Mutating an antibody Fv against a Nitrosopumilus response regulator receiver protein

The target is a response regulator receiver protein from Nitrosopumilus, possibly a single domain of it.

Target sequence: MAITAIVAEDDEANLELFSEILELNNVTILSKVVNGKEAVDSFESQRPDIVFLDIMMPDFDGLYALENIRKIDPSAKVVMVTADTSSESEAILEKLQPNAVIHKPYEVSTITHIIEDKLDLKIQSN

Starting Fv, numbered sequentially along each chain: VH: QVQLVQSGAEVKKPGASVKVSCKAFGYTFTKYSIHWVRQAPGQGLEWVGWISHDGGNTNYAQKFQGRVTMTRDTSISTAYMELSRLRSDDTAVYYCARFTIGLLEKPIWGQGTMVTVSS VL: DIQMTQSPSSVSASVGDRVTIACRASESVSIYLNWYQQRPGKAPQLLIYAADILASGVPSRFSGSGSGTDFTLTINSLQPEDFATYYCQQSEDERYTFGGGTKLEIK

This is the structural model for those sequences.
């Protein structure tokens, strides 16, 4: 069965680009959302294999989503996608322990490496 | 510079309404929510409510339900809080603030608007 | 709503003293606990977020600790500018609540 994902990113161009990369690598996108609260709601209803979260999103950010998704399912596979390199964000990520962090700008190979090696999920061949 | 500038002080009679404005400068207004917090003289901070970045969602503290309305006008980068059926215990400084729930961008607070309710 | 109980309501201390302020939430707020300093006539200013992370520009004599329901702000070696009122605030969701405040006064 194909790997399923939710992608949360408030910038439409970034959201579509990241989603296209996932789809080209045989990941099925169940929902594309624009804030952390929508990410939590979608996770609760759809239970994807992976959640990809930008940290910086309006109203409810990606750290809100990480924490609340883990309340729903402590074993949820959550990958943070961020341009933020501040020491404050790094300190919070150290506490919350997402499964992986992707820094922008990213290479496609980083995404597939994380899925297969860090998350131990198999990307299906075409 | 990033700042929030609020409307001037108001004096109101019990039973009236007040509408406080909060104009944003130096950042993309539509990317951030606005919270409202009040402080009665000599008292602590009390959350009034918030409005989402796009104005599509609001949430108010229980004690203000039915008396407060929060709106925003993106064309002039301004948020509003209207409080109706004023009582003397609504006398307070009302602050607007920019927050994001979760990750902590440094909050930006307005200078405060004193609202005095007296007969 | 999550109730935040702060103690003590006031404390008298001298420059150079160590002061500890407690904050308790009625239910878990995980690490989403902020501390603010407010000087008379000014808006509150963030000191600490995520329970123990100092906001940018805050002196290292300030520290926070705790998670879940019990949190502490500690000020080591008080300075004259530290005499103010301190508030805890939970940000676990959009319905923020504040502690009642602790007024730190010069002895």
């Amino acid at each position: 069965m194909a790997i399923t994902a939710i992608v949360a990113e408030d910038d439409e161009a970034n959201l579509e680009l990241f989603s296209e990369i996932l789809e080209l690598n045989n990941v099925t996108i169940l929902s594309k959302v624009v804030n952390g609260k929508e990410a939590v709601d979608s996770f609760e209803s759809q239970r994807p294999d992976i959640v990809f979260l930008d940290i910086m999103m309006p109203d409810f950010d990606g750290l809100y989503a990480l924490e609340n998704i883990r309340k729903i399912d402590p074993s949820a596979k959550v990958v943070m996608v961020t341009a933020d390199t501040s020491s404050e964000s790094e300190a919070i990520l150290e506490k919350l322990q997402p499964n992986a962090v992707i820094h922008k700008p990213y290479e496609v190979s980083t995404i597939t490496h994380i899925i297969e090696d860090k998350l131990d999920l198999k990307i299906q061949s075409n | 510079q990033v700042q929030l500038v609020q409307s001037g002080a108001e004096v109101k009679k019990p039973g009236a309404s007040v509408k406080v404005s909060c104009k944003a400068f130096g950042y993309t207004f539509t990317k951030y929510s606005i919270h409202w917090v009040r402080q009665a003289p000599g008292q602590g901070l009390e959350w009034v409510g918030w409005i989402s970045h796009d104005g599509g969602n609001t949430n108010y503290a229980q004690k203000f339900q039915g008396r407060v309305t929060m709106t925003r006008d993106t064309s002039i980068s301004t948020a509003y809080m209207e409080l109706s059926r004023l009582r003397s215990d609504d006398t307070a400084v009302y602050y607007c603030a920019r927050f994001t729930i979760g990750l902590l961008e440094k909050p930006i607070w307005g200078q405060g608007t004193m609202v005095t309710v007296s007969s | 709503d999550i109730q935040m109980t702060q103690s003590p309501s006031s404390v008298s201390a001298s420059v150079g003293d160590r002061v500890t302020i407690a904050c308790r939430a009625s239910e878990s707020v995980s690490i989403y606990l902020n501390w603010y300093q407010q000087r008379p006539g000014k808006a509150p200013q963030l000191l600490i977020y995520a329970a123990d992370i100092l906001a940018s520009g805050v002196p290292s004599r300030f520290s926070g600790s705790g998670s879940g329901t019990d949190f502490t702000l500690t000020i080591n070696s008080l300075q004259p500018e530290d005499f103010a009122t301190y508030y805890c605030q939970q940000s676990e969701d959009e319905r923020y609540t504040f502690g009642g405040g602790t007024k730190l006064e010069i002895k």

All structures and effects on binding here are computed rather than measured, and they may be mistaken.

1. The first mutant changes VH threonine 100 to glutamate and VH leucine 103 to glutamine. The pair is predicted to be tolerated, and the starting Fv remains the template, the best design so far. VH Thr100 lies against target Asp59 and Asp61, whereas glutamate only grazes Asp59. VH Leu103 contacts target Leu63 and Ile92 and makes a backbone hydrogen bond to Asp61, but glutamine finds no lasting partner. VH Ile101 also loses its backbone bonds to the target. The contacts do not explain why these losses cost so little.

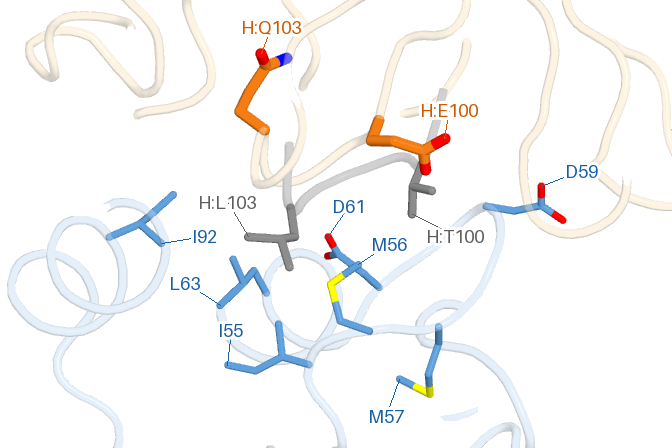
VH leucine 103 to glutamine and threonine 100 to glutamate near target Asp59, Asp61, Leu63 and Ile92, with old side chains gray, new ones orange and target residues blue. Only one of the repeated predictions is pictured each time, with dashes for its possible hydrogen bonds; a bond that most other predictions lack is treated as absent in the text.

2. VH isoleucine 101 goes to tryptophan. Predicted affinity increases, and this mutant becomes the template. Isoleucine rests on target Phe60 and Tyr64, and its backbone pairs with that of Asp59 and Asp61. Tryptophan instead lies across target Leu63, Tyr64 and Glu67, where its broad ring probably covers the helical surface more fully. VL Tyr49 and Ser56 gain hydrogen bonds to target Glu88, while VH Leu103 loses its hold on the target and VL Ser30 loses its bond to target Glu67.

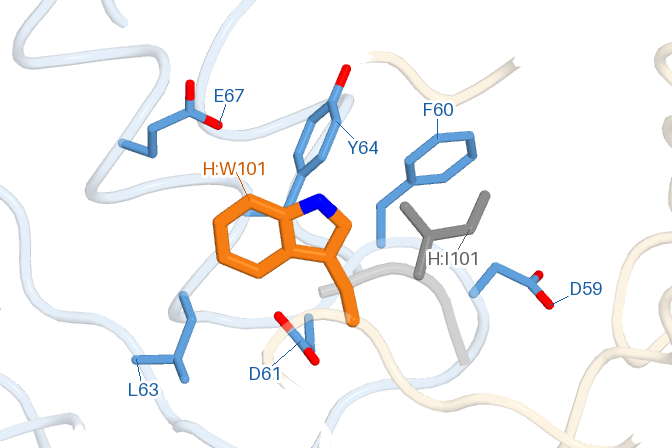
VH isoleucine 101 to tryptophan, with target Asp59, Phe60, Asp61, Leu63, Tyr64 and Glu67.

3. This mutant combines VH threonine 100 to aspartate with VL tyrosine 32 to methionine. Predicted affinity is about unchanged, so the template stays. VH Thr100 has no stable contact in this template, and aspartate there brings a negative charge close to target Asp61. VL Tyr32 leans on target Glu67, which methionine only brushes. VH Gly102 gains a backbone hydrogen bond to target Asp61, and the salt bridge from VH Lys31 to target Asp10 disappears. A neutral pair can hide two opposing effects.

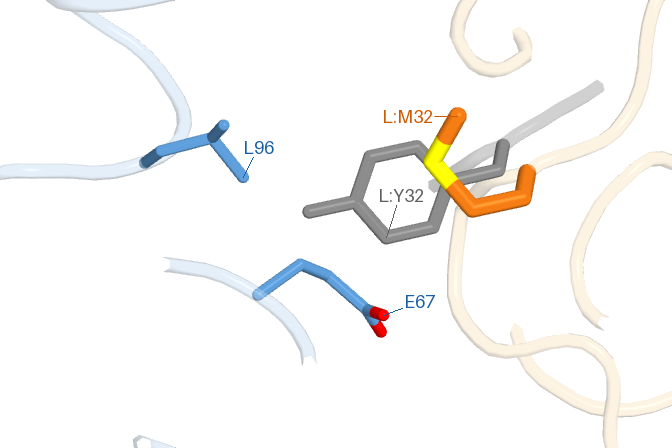
VL tyrosine 32 to methionine, with target Glu67 and Leu96.

4. VH threonine 100 to aspartate is now paired with VH leucine 103 to proline. The combination is predicted to be severely damaging and is dropped. Neither residue at VH 100 holds a target contact. Proline settles against target Ser89 and Ile92, where leucine has no regular partner, but neighboring VH Leu104 leaves target Leu63 and Ser89 for Asp84. Proline restricts the backbone and may distort CDR-H3, although this pair alone cannot assign the blame.

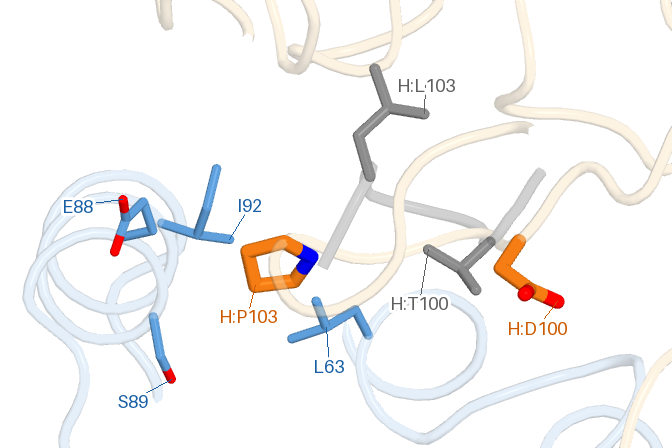
VH leucine 103 to proline and threonine 100 to aspartate, with target Leu63, Glu88, Ser89 and Ile92.

5. In CDR-H1, VH serine 33 goes to glycine. Predicted affinity decreases, and serine is kept. Serine scarcely reaches target Asp59, while glycine bonds to it through the backbone. VH Trp101 also shifts its contacts toward target Asp59 and Phe60, gaining a backbone hydrogen bond but giving up Leu63. The new bonds seem to be poor compensation for the tryptophan's earlier packing.

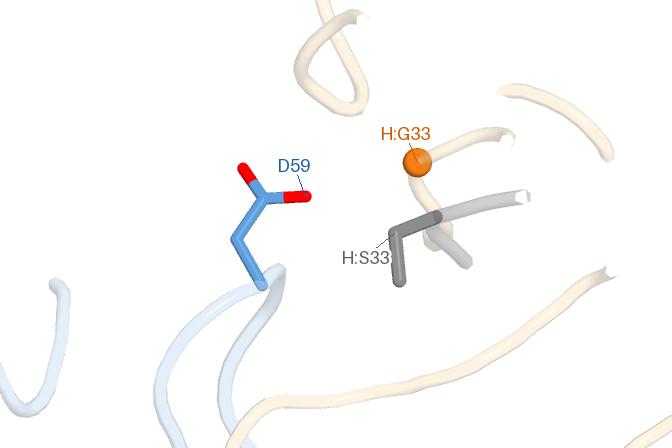
VH serine 33 to glycine, with target Asp59.

6. The mutations are VH serine 52 to histidine and VL serine 56 to glycine. They are predicted to be harmless, but bring no gain and are not kept. VH 52 trades a faint contact with target Asp59 for faint ones with Lys37 and Phe60. Glycine lacks a hydroxyl, and the bond from VL 56 to target Glu88 vanishes. The Fv also repositions: VH Trp50 leaves target Asp59 and Phe60, while VH Lys31 and Tyr32 meet target Pro58. These exchanges may roughly cancel.

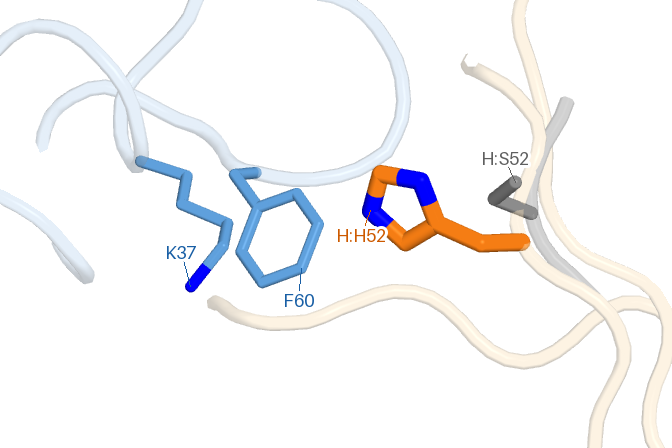
VH serine 52 to histidine near target Lys37 and Phe60, with the old binder superimposed on the new pose.

7. VH tryptophan 101 returns to isoleucine, and VL glutamate 92 goes to arginine. This is predicted to be tolerated, and the template keeps its tryptophan and glutamate. Isoleucine gives up target Leu63 and Glu67 for Asp59 and Phe60, retaining Tyr64. Arginine replaces a salt bridge to target Lys71 with two neighboring positive charges. Both changes look costly, so the neutral result is not well explained, though new hydrogen bonds from VL Ser30 and Tyr32 may compensate.

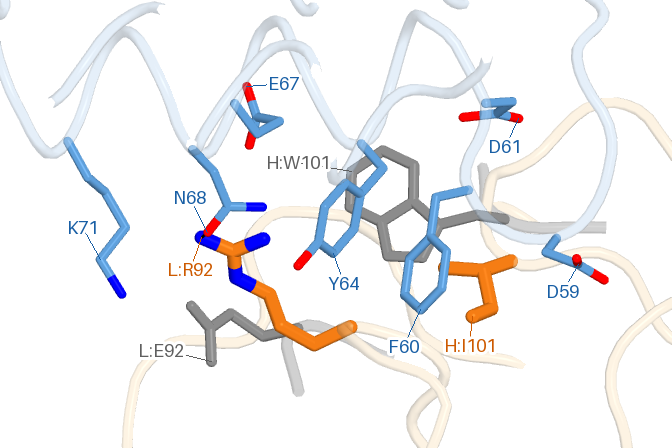
VH tryptophan 101 to isoleucine and VL glutamate 92 to arginine, with target Asp59, Phe60, Tyr64, Glu67 and Lys71.

8. VH threonine 100 to aspartate is tested alone. It is predicted to be harmful, and threonine stays. A residue without a lasting contact becomes a carboxylate near target Asp61. VH Lys31 loses its salt bridge, and VL Tyr49 loses its bond to target Glu88 and its contact with Ile92. Repulsion is plausible, but mutant 4 shows no such close approach, and the longer glutamate is tolerated within mutant 1. Comparison with mutant 3 suggests that VL Met32 offsets the aspartate's cost.

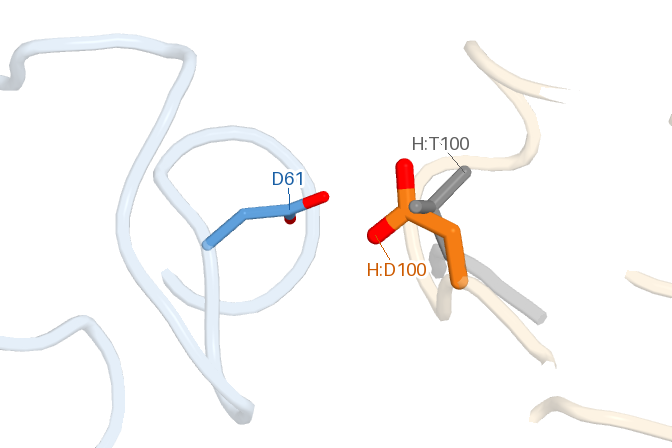
VH threonine 100 to aspartate, with target Asp61.

9. Within CDR-H3, VH glycine 102 goes to aspartate and VH leucine 104 to isoleucine. Predicted affinity holds about level, and the template is unchanged. Glycine skims target Leu63 and Ile92, while aspartate presses against Leu63 and Asp61 despite the like charge. VH Leu104 contacts target Ile55, Met56, Leu63 and Ser89, whereas isoleucine, which branches nearer the backbone, meets Glu88, Ser89 and Ile92. Added packing may balance the repulsion.

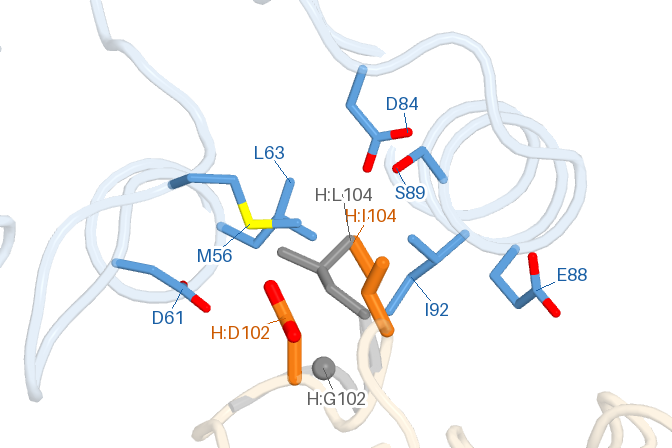
VH leucine 104 to isoleucine and glycine 102 to aspartate, with target Met56, Asp61, Leu63, Glu88, Ser89 and Ile92.

10. VL tyrosine 32 to methionine is combined with VL isoleucine 53 to leucine. The pair is predicted to be advantageous, and both mutations join VH Trp101 in the template. Methionine again touches target Glu67 more lightly than tyrosine does. Leucine keeps isoleucine's partners, target Ala91, Ile92 and Lys95, whose hydrocarbon portions suit an aliphatic side chain. VL Tyr49 and Ala50 each lose a hydrogen bond, so the contacts do not account for the gain. Mutants 3 and 8 hint that methionine contributes, but neither mutation is tested alone.

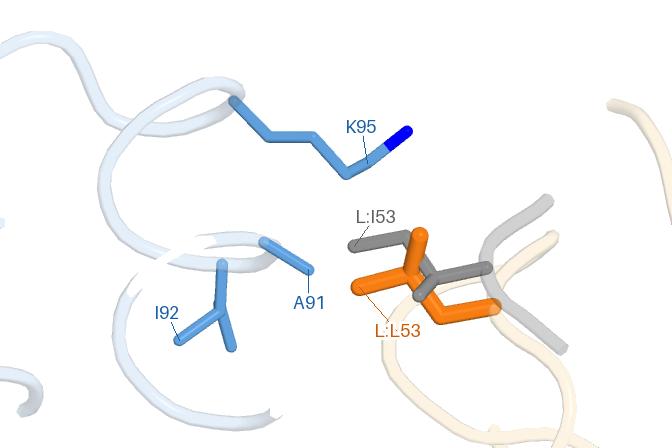
VL isoleucine 53 to leucine, with target Ala91, Ile92 and Lys95.

11. VH leucine 103 to proline is made by itself on the new template. Predicted affinity decreases, so leucine remains. Neither residue engages the target consistently, and the other changes look benign: VL Met32 settles on target Glu67, and VH Asp54 is no longer near target Asp59. The cost may lie in loop geometry, since proline is harmful here and within mutant 4, while flexible glutamine is tolerated within mutant 1.

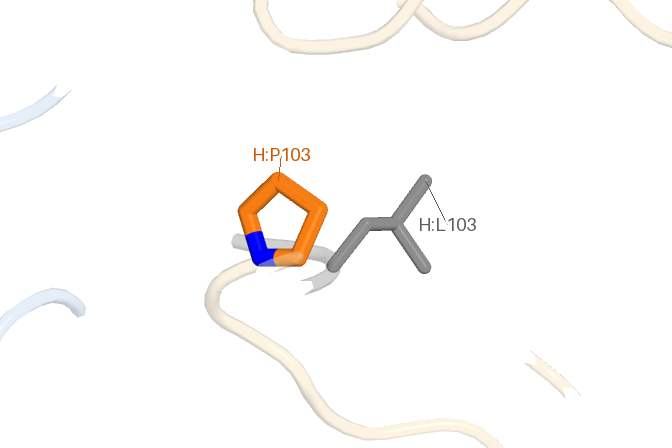
VH leucine 103 to proline, with no target residue near enough to draw.

12. This mutant takes VH glycine 102 to threonine and VL serine 30 to tyrosine. Together they are predicted to be harmless, and the template stands. Threonine rests on target Leu63, where glycine only grazes Ile92. Tyrosine exchanges serine's hydrogen bond to target Glu67 for packing against Lys71. As in mutant 9, there appears to be room for a small side chain at VH 102.

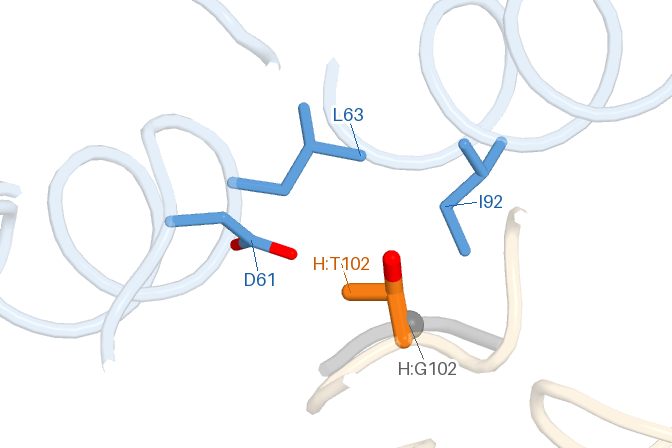
VH glycine 102 to threonine, with target Asp61, Leu63 and Ile92.

13. In CDR-L3, VL tyrosine 96 goes to valine. The mutation is predicted to be damaging and is discarded. Neither side chain has a persistent target contact, yet CDR-H3 responds: VH Thr100 meets target Asp59 and Phe60, and VH Trp101 gains a backbone bond to target Asp59. The tyrosine may support that loop from within the Fv in a way the smaller valine cannot.

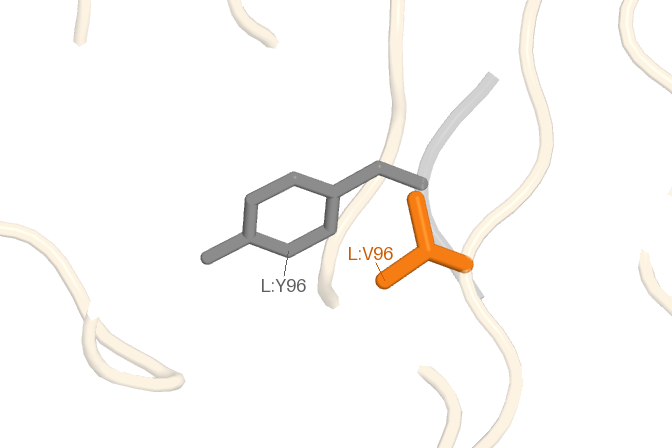
VL tyrosine 96 to valine, with no target residue within drawing distance.

14. VH serine 33 goes to asparagine. Predicted affinity decreases sharply, and the template is retained. Asparagine turns a marginal contact with target Asp59 into packing and a hydrogen bond. However, VH Trp50 loses target Asp59 and Phe60, and VH His53 loses target Pro58. As with glycine, a new bond here comes with rearranged neighbors, suggesting that serine best preserves the surrounding aromatic contacts.

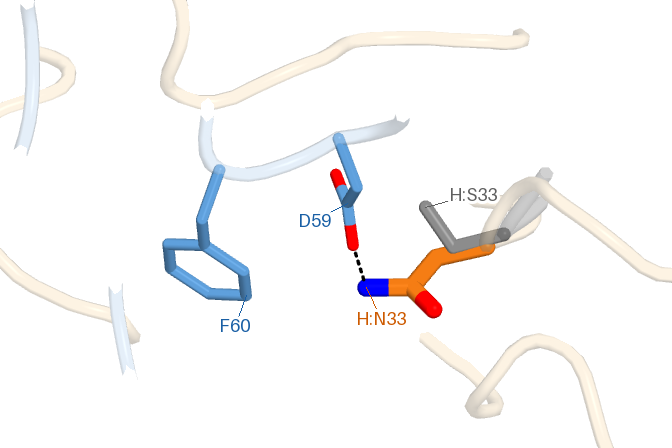
VH serine 33 to asparagine near target Asp59 and Phe60, with the old binder superimposed on the new pose.

The best design overall is mutant 10, carrying VH Trp101, VL Met32 and VL Leu53. Its predicted affinity is far above that of the starting Fv, and its interface is modelled with confidence.

Final sequence: VH: QVQLVQSGAEVKKPGASVKVSCKAFGYTFTKYSIHWVRQAPGQGLEWVGWISHDGGNTNYAQKFQGRVTMTRDTSISTAYMELSRLRSDDTAVYYCARFTWGLLEKPIWGQGTMVTVSS VL: DIQMTQSPSSVSASVGDRVTIACRASESVSIMLNWYQQRPGKAPQLLIYAADLLASGVPSRFSGSGSGTDFTLTINSLQPEDFATYYCQQSEDERYTFGGGTKLEIK

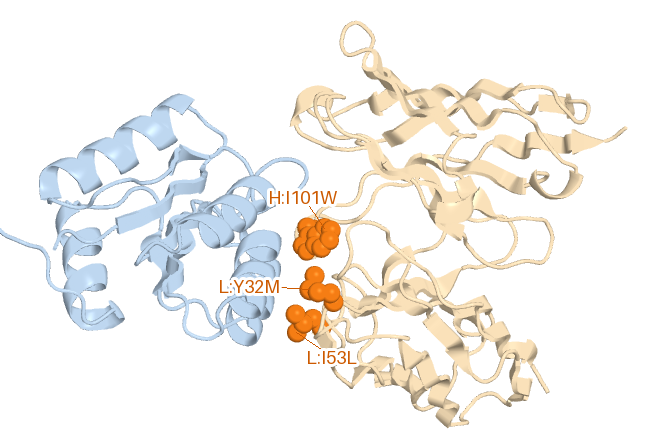
The final complex, with the target pale blue, the binder pale orange and the side chains that differ from the start as orange spheres.

The predictions favor a large aromatic residue at VH 101, against target Leu63 and Tyr64, the only change predicted to be helpful on its own. They also favor VL Met32 together with VL Leu53, whose aliphatic side chain covers target Ala91, Ile92 and Lys95. In the best model, aromatic VH Trp50 and His53 hold the target loop from Pro58 to Phe60, and hydrophobic VH Leu104 meets target Leu63 and Ser89. Acidic VL Asp52, Glu92 and Glu94 pair with target Lys95, Lys71 and Lys37, respectively, although the Lys71 bridge may be dispensable.

The predictions disfavor aspartate at VH 100, proline at VH 103, valine at VL 96, and glycine or especially asparagine at VH 33. These positions make little direct contact in the best model, yet appear to keep the loops in place. Preserving the aromatic packing is favored over adding hydrogen bonds to target Asp59.